Designing a minibinder for a plant 17.6 kDa class II heat shock protein

A leucine on a helix, flanked by glutamates and a methionine, marks the binding site on this target, the 17.6 kDa class II heat shock protein from Pentapetalae. From there the site extends over another helix to a patch of strands.

Target sequence: MDLGRFPIISILEDMLEVPEDHNNEKTRNNPSRVYMRDAKAMAATPADVIEHPNAYAFVVDMPGIKGDEIKVQVENDNVLVVSGERQRENKENEGVKYVRMERRMGKFMRKFQLPENADLDKISAVCHDGVLKVTVQKLPPPEPKKPKTIQVQVA

Starting binder, 67 residues: SKDEREKRRLIRTVEEKFKKRFGKNISKEELEFVKRKILNAPLKKAKRLAERLIEALFFLYDQRIFQ

Here is the predicted structure of the unmutated complex.
Amino acid sequence: MDLGRFPIISILEDMLEVPEDHNNEKTRNNPSRVYMRDAKAMAATPADVIEHPNAYAFVVDMPGIKGDEIKVQVENDNVLVVSGERQRENKENEGVKYVRMERRMGKFMRKFQLPENADLDKISAVCHDGVLKVTVQKLPPPEPKKPKTIQVQVA
Amino acid sequence: SKDEREKRRLIRTVEEKFKKRFGKNISKEELEFVKRKILNAPLKKAKRLAERLIEALFFLYDQRIFQ
């Protein structure tokens, strides 16, 4: 089933039912709460998408996240998912006090529905200086369907 | 009414922000959903509801970059 074919209205209804200020552990695994957490992570994770003649490039800001801590996956054969997590270096038990806390911490995530001509067997990912670049090659164009020639039988 | 006029303004804001971000109009089906939610909400909650609708629409459409 193509994820792009899910009814958007049904998903919208589910997303609106999640309380904004509810952090109860009992509800952490509710599917609707997962959508809203992913929505917040995606809003905080800038990305460019670049179409080249033979490839698509997805350039995603992952500042302070090491390459081996970044997960790159394809879900349902058509959604590229990139994710990582960043935590503050100092913890409360280290005798420090945060005077101002503005840095985005926690999950970084983007999802991209891939076009039909994406070659899922030719994906590469490189992380350099906190920037992830995922390159997905295009499939070759399909060959035009050849005319069907019907042999005339000589009776 | 004055409340209904303000809610209609919020609905237009959702439409305008969607078009500005994606370069196309929101679908009629999604627009009717937005209208139903905002018009049925109390005015004091309508502004935040419009913001949530924008966030949800952006989340869903940001991953659908190839149509």
């Amino acid at each position: 089933m193509d994820l792009g074919r899910f009814p958007i209205i049904s998903i919208l209804e589910d997303m609106l039912e999640v309380p904004e200020d509810h952090n109860n552990e009992k509800t952490r695994n509710n599917p609707s709460r997962v959508y809203m957490r992913d929505a917040k992570a995606m809003a905080a994770t800038p990305a460019d998408v670049i179409e080249h003649p033979n490839a698509y490039a997805f350039v995603v800001d992952m500042p302070g996240i090491k390459g081996d801590e970044i997960k790159v996956q394809v879900e349902n054969d058509n959604v590229l998912v990139v994710s990582g997590e960043r935590q503050r270096e100092n913890k409360e038990n280290e005798g420090v006090k945060y005077v101002r806390m503005e840095r985005r911490m926690g999950k970084f995530m983007r999802k991209f529905q891939l076009p039909e001509n994406a070659d899922l067997d030719k994906i590469s990912a490189v992380c350099h200086d906190g920037v992830l670049k995922v390159t997905v090659q295009k499939l070759p164009p399909p060959e035009p369907k050849k005319p069907k020639t019907i042999q005339v039988q000589v009776a | 009414s004055k409340d209904e006029r303000e809610k209609r303004r919020l609905i237009r804001t959702v439409e305008e922000k969607f078009k500005k971000r994606f370069g196309k109009n929101i679908s009629k089906e999604e627009l009717e959903f937005v209208k139903r939610k905002i018009l049925n909400a109390p005015l004091k909650k309508a502004k935040r509801l419009a913001e949530r609708l924008i966030e949800a629409l952006f989340f869903l459409y940001d991953q659908r970059i190839f149509q």

Every verdict on binding below comes from a prediction of the interface, so structures and outcomes alike are computed, not measured. Target residues are always identified as the target's, and all others belong to the binder.

1. On the binder's third helix, R52 lies against target L16, forms a salt bridge with target E20 and hydrogen-bonds to the backbone of target V18. Nearby, A56 touches target M15. Is the R52Y, A56W variant predicted to bind more tightly than the starting design? Result: No, predicted binding is weaker. The variant cannot be placed reliably on the target, so its contacts are unknown. Tyrosine cannot supply arginine's charge, and tryptophan may be too large for the space alanine occupies.

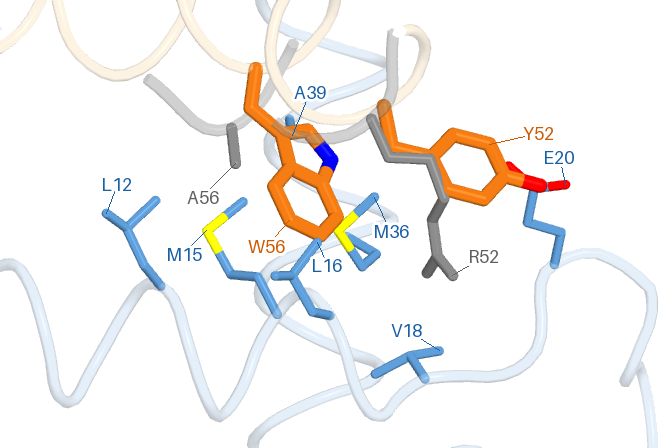
R52Y and A56W, laid onto the earlier design's pose near target M15, L16, V18 and E20, with old side chains gray, new ones orange and target residues blue. Throughout, dashed lines are the polar contacts of just the one model drawn; a bond that most other predictions lack is treated as absent in the text.

2. L49 and R52 both rest against target L16, and R52 also makes the polar contacts just described. Is the L49F, R52K variant an upgrade or a downgrade? Result: A predicted downgrade, again with no dependable model of the complex. Although both mutations look conservative, lysine lacks arginine's broad hydrogen-bonding group, and a rigid ring may fit poorly where leucine sat.

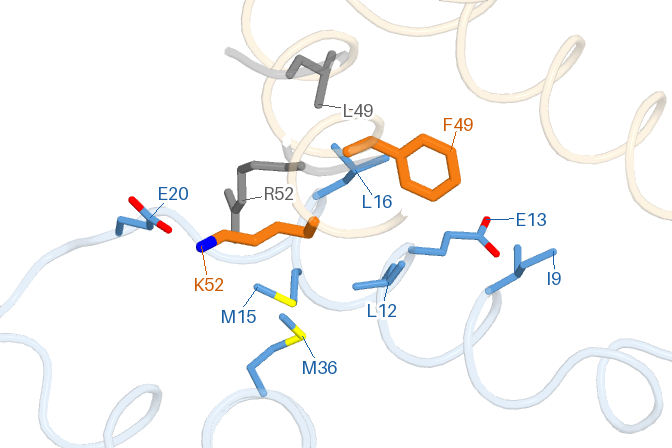
L49F and R52K near target M15, L16 and E20.

3. Y61, late in the third helix, and R64, in the tail beyond it, both touch target I8. Is Y61M with R64H favourable or unfavourable for binding? Result: Unfavourable in the prediction. The binding arrangement is uncertain, so contacts offer no explanation. Losing the tyrosine ring beside target I8 is one possible cause, but the histidine could also be responsible.

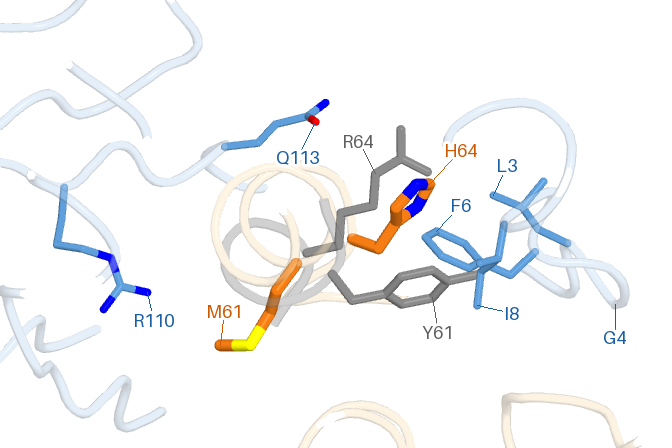
Y61M and R64H near target F6, I8, R110 and Q113.

4. On the second helix, F33 covers target I9, L12, E13 and L16, while K37 touches target L16 and pairs with the charge of target E13. Would ordering F33G with K37S give a better binder? Result: No, it is predicted to be worse, and its position on the target is unresolved. Glycine removes a hydrophobic side chain and tends to destabilize helices, while serine cannot form the salt bridge. Any of these effects may contribute.

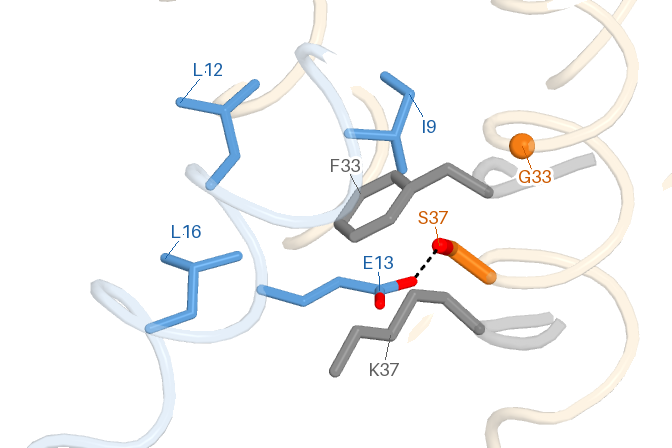
F33G and K37S beside target I9, L12, E13 and L16.

5. R52 engages target L16, V18 and E20. In the tail, F66 sits among target V49, Y56, F58 and P115. Does the R52V, F66V variant bind more tightly than the best design so far? Result: No, computed binding is weaker, and no trustworthy placement emerges. Valine is probably too short to replace either arginine's polar reach or phenylalanine's fit against the target's aromatic rings, though the two effects cannot be separated.

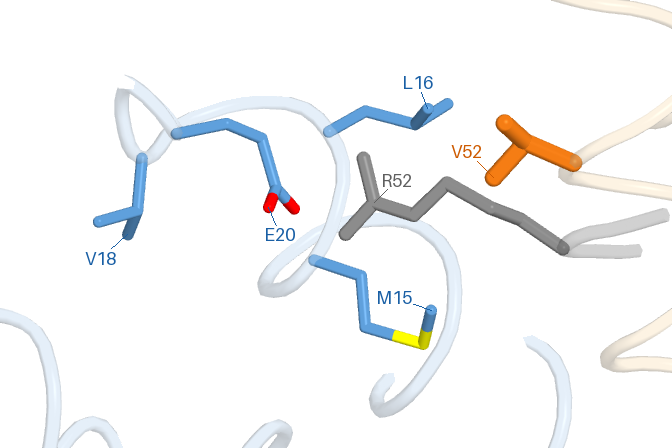
R52V beside target M15, L16, V18 and E20.

6. E30, on the second helix, touches target I8 and I9. F59, on the third, spans two target helices by contacting their M15, D38, A39 and M42. Is E30A with F59H an upgrade or a downgrade? Result: A modelled downgrade, so the starting sequence is still the best design so far. The complex is too uncertain to read, but the smaller, more polar histidine plausibly suits the target's methionines less well than phenylalanine does.

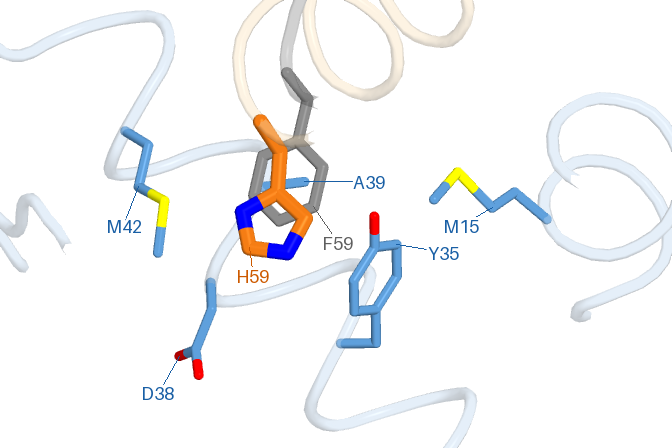
F59H among target M15, Y35, D38, A39 and M42.

7. In the tail, R64 leans on target I8, and I65 lies against target V49 and F112. Is R64M with I65P favourable or unfavourable? Result: Favourable, with a large predicted gain, and both mutations are carried forward. M64 touches target L3 and I8, while P65 keeps the isoleucine's partners. Their neighbours also gain: D62 makes a backbone hydrogen bond with target R110, and Q63 reaches target L3 and M42. Methionine probably suits this nonpolar patch better than a charged residue, and proline may hold the tail in a useful shape.

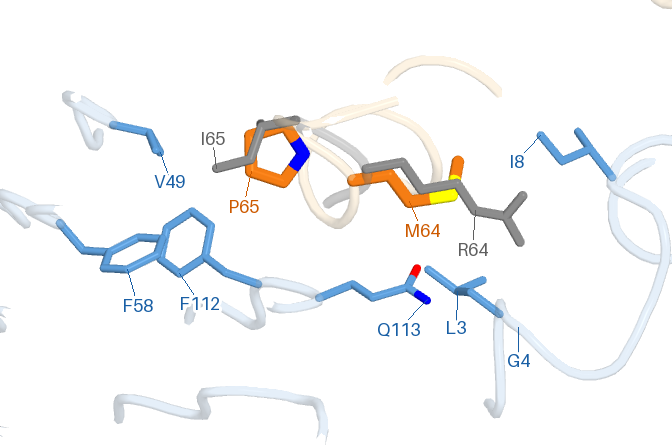
R64M and I65P near target L3, I8, V49 and F112.

8. E30 places a charge beside target I8 and I9, while E55, on the third helix, only grazes target Y35. Would ordering E30P with E55L give a better binder than the best design so far? Result: Yes, a better one by prediction, and both mutations are kept. L55 settles against target A39, whereas P30 hardly reaches the target's isoleucines. L60 gains target I8, and the backbone hydrogen bond from R52 to target L16 gives way to one with target M15. K37 loses its salt bridge, and R52 its packing against target E20. Removing acidic groups from the vicinity of nonpolar surfaces may outweigh those losses.

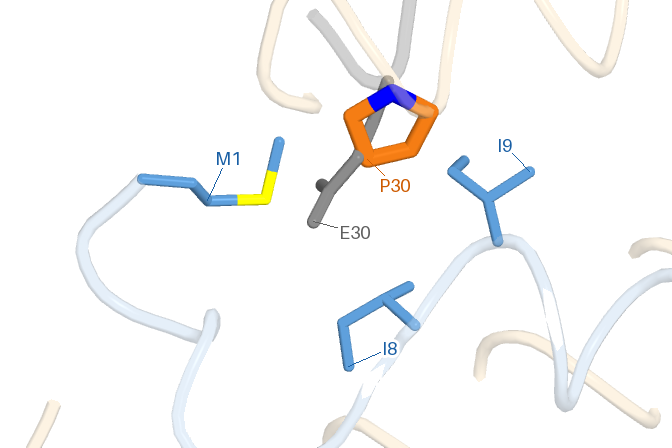
E30P near target M1, I8 and I9.

9. F33 still covers target I9, L12, E13 and L16, and L53, on the third helix, touches target L16. Does the F33L, L53A variant bind more tightly? Result: Yes, predicted binding is tighter, and this becomes the best design so far. L33 retains target L12 and E13, while A53 only brushes target L16. P30 now meets target I9, and K37 forms salt bridges with target E13 and E17, although R52, L60 and M64 give up recently gained contacts. Smaller hydrophobic side chains may let the second helix seat itself better. Unlike the glycine in variant 4, leucine preserves a nonpolar surface at position 33.

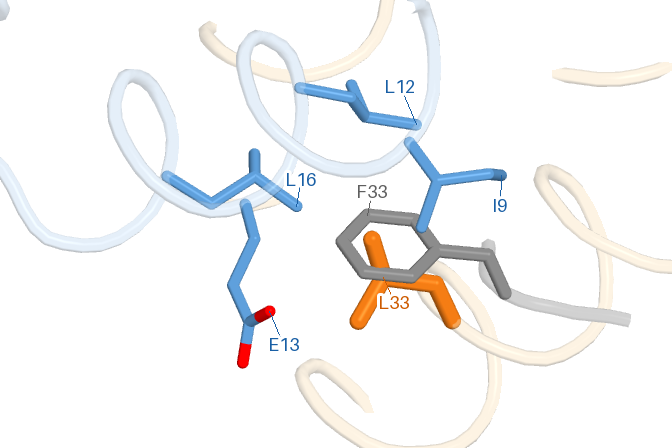
F33L beside target I9, L12, E13 and L16.

10. E29, on the second helix, touches target I9, and Y61 touches target I8. Is E29V with Y61W an upgrade or a downgrade? Result: A large predicted downgrade, with no reliable bound structure to explain it. Valine branches close to the backbone and is less suited to a helix than glutamate, and tryptophan may crowd target I8.

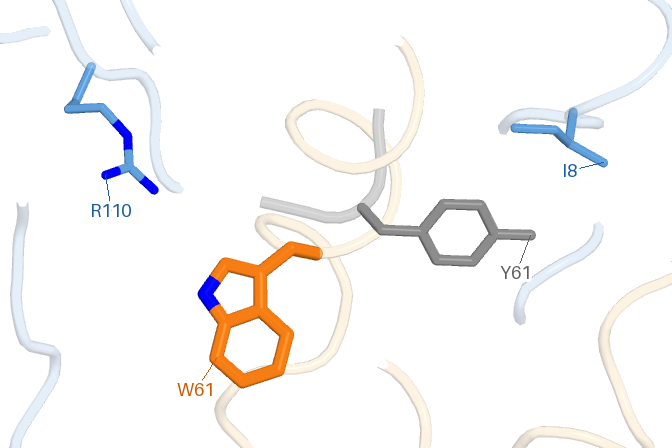
Y61W near target I8 and R110.

11. In the best design so far, M64 contacts target F6, I8 and Q113, and P65 contacts target V49 and F112. Is restoring the original residues with M64R and P65I favourable or unfavourable? Result: Unfavourable for computed binding, so M64 and P65 stay. R64 only skims the target, though I65 keeps the proline's partners. L60 and Q63 both lose target F6, and a new salt bridge from D62 to target R110 evidently does not compensate. This agrees with variant 7 in suggesting that methionine and proline together seat the tail well, without showing which matters more.

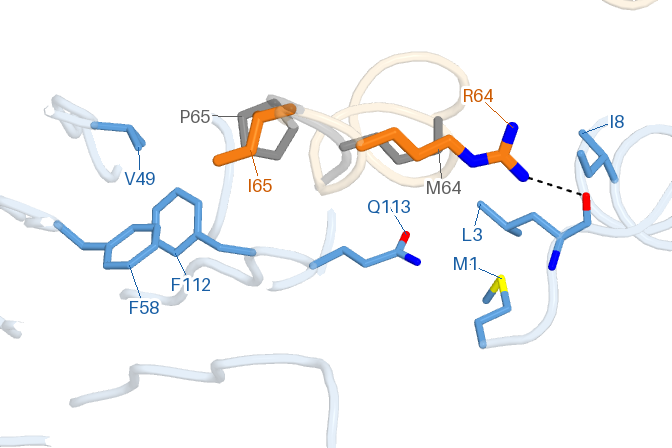
M64R and P65I near target L3, I8, V49, F112 and Q113.

12. On the third helix, F58 has no steady contact with the target, while F59 nestles among target M15, Y35, D38, A39 and M42. Would ordering F58K with F59A give a better binder? Result: No, it is predicted to be far worse. K58 reaches target A43, but A59 retains only target A39, and K37 loses its salt bridge to target E13. Emptying the space between the target's helices is the likeliest cause, although the lysine may add a cost of its own.

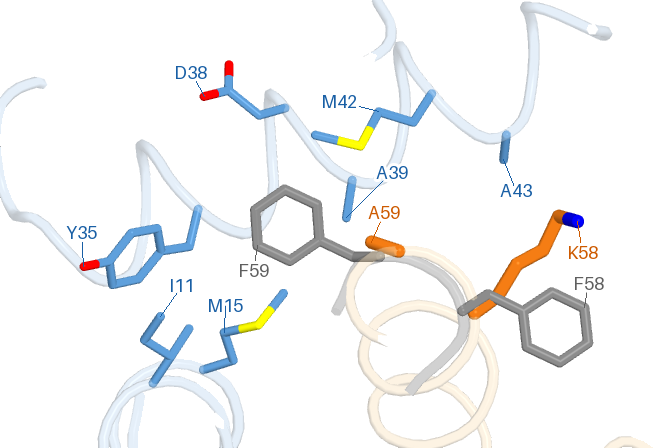
F58K and F59A among target M15, Y35, D38, A39, M42 and A43.

13. L55 rests on target A39, and P65 on target V49 and F112. Does the L55Y, P65I variant bind more tightly than the best design so far? Result: No, modelled binding is much weaker. Y55 spreads over target M36, A39, K40 and A43, yet I65 misses target F112, L49 leaves target L16 and L60 leaves target F6. The bulky ring may shift the binder while the loss of proline loosens the tail. Broader contact at one position need not improve the whole interface.

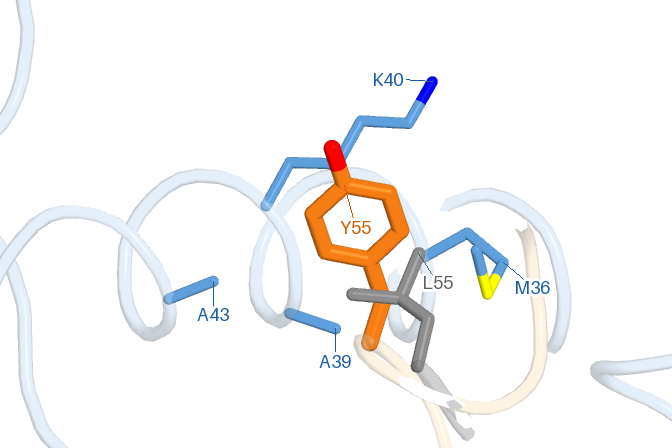
L55Y beside target M36, A39, K40 and A43.

14. L55 touches target A39, while Q67, at the tip of the tail, has no consistent partner. Is L55A with Q67E an upgrade or a downgrade? Result: A downgrade in predicted binding. A55 makes only glancing contact with target M36 and A39. E67 gains a salt bridge with target R5, but R48 loses its own with target E20, and the hydrogen bonds of R52 rearrange. Together with variant 13, this suggests that leucine is a suitable size for position 55, though neither variant changes that position alone.

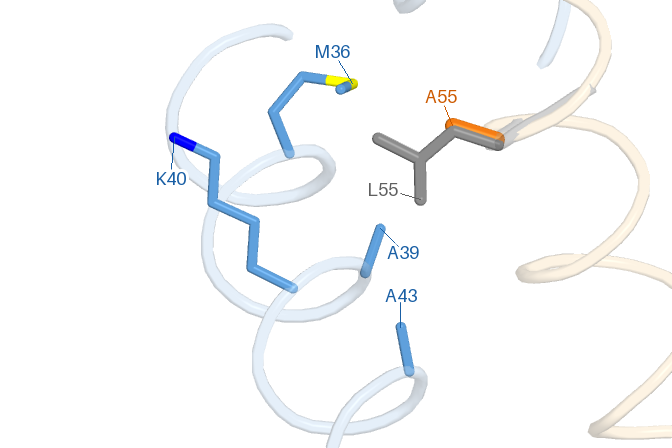
L55A beside target M36, A39, K40 and A43.

15. N25, in the loop before the second helix, makes no lasting target contact, and F59 sits among target M15, Y35, D38, A39 and M42. Is N25P with F59Y favourable or unfavourable? Result: Neither; it looks neutral in the prediction, and the mutations are not carried forward. Y59 keeps all of the phenylalanine's partners, and P25 finds no steady one. K37 loses its salt bridge to target E13, and R52 switches its backbone hydrogen bond from target V18 to target M15. The site appears to tolerate an added hydroxyl when the ring is preserved.

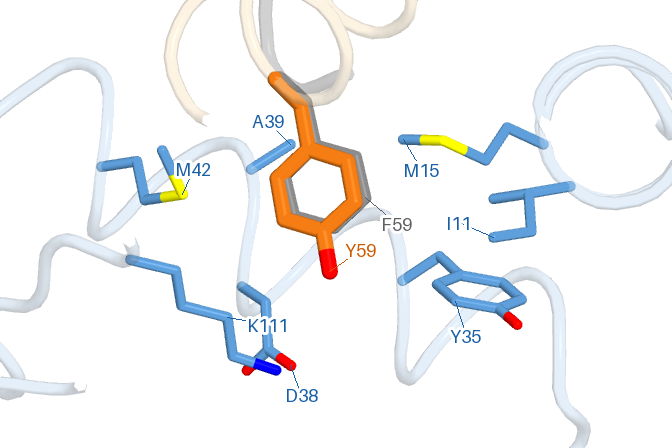
F59Y among target M15, Y35, D38, A39 and M42.

16. E29 lies against target I9, and Y61 against target I8. Would ordering E29I with Y61I give a better binder? Result: No, it is expected to be much worse, and its contacts cannot be modelled with confidence. As in variant 10, a beta-branched residue replaces E29 while the tyrosine is lost. Either a disturbed second helix or a poorer fit at position 61 could be responsible.

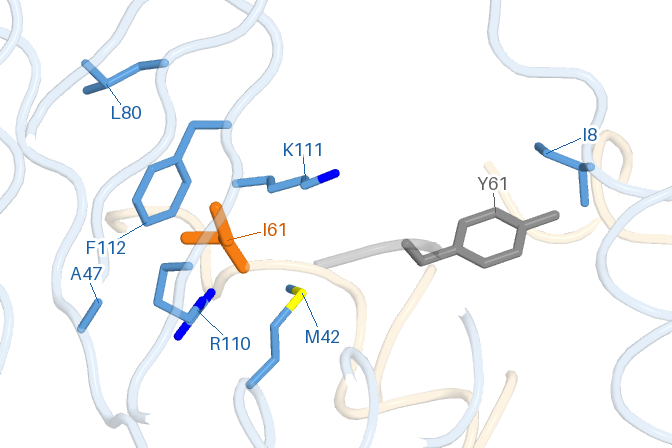
Y61I, laid onto the earlier design's pose, near target I8, M42, R110 and F112.

The best design overall is variant 9, which carries E30P, F33L, L53A, E55L, R64M and I65P. It is predicted to bind far better than the starting design, and its interface is modelled with confidence.

Final sequence: SKDEREKRRLIRTVEEKFKKRFGKNISKEPLELVKRKILNAPLKKAKRLAERAILALFFLYDQMPFQ

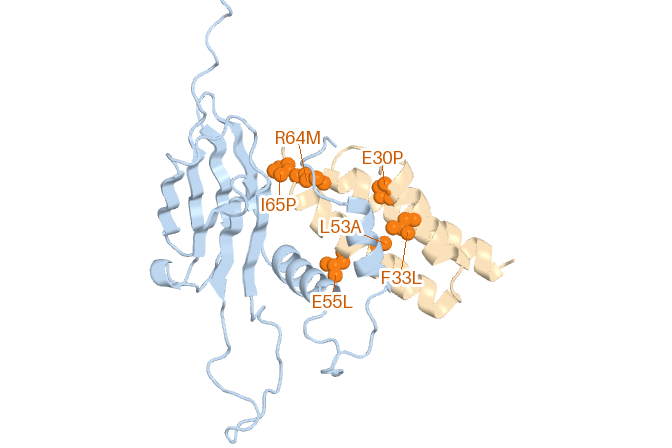
The whole final complex, with the target pale blue, the binder pale orange and the side chains that differ from the start as orange spheres.

Against this target, the predictions favour a hydrophobic face with positive charges along its edge. L33, L49, A56, L57 and L60 cover the helix bearing target I11, L12, M15 and L16, while K37 and R48 pair with target E13, E17 and E20, and R52 hydrogen-bonds to the backbone of target V18. Position 59 does best with phenylalanine or tyrosine between the target's helices, supported by a medium-sized leucine at 55. In the tail, M64 and P65 are favoured together, with P65 and the aromatic F66 lying on the target's strands. Proline at 30 is favoured alongside L55, as is the smaller pairing of L33 and A53.

The predictions disfavour variants that shrink the ring at 59 or 66, replace R52, strip positions 33 and 37, or put large aromatic residues at 49, 55 or 56. They also disfavour every variant that replaces Y61, especially those with a beta-branched residue at 29. Because all these mutations come in pairs, the preference at any single position remains an inference.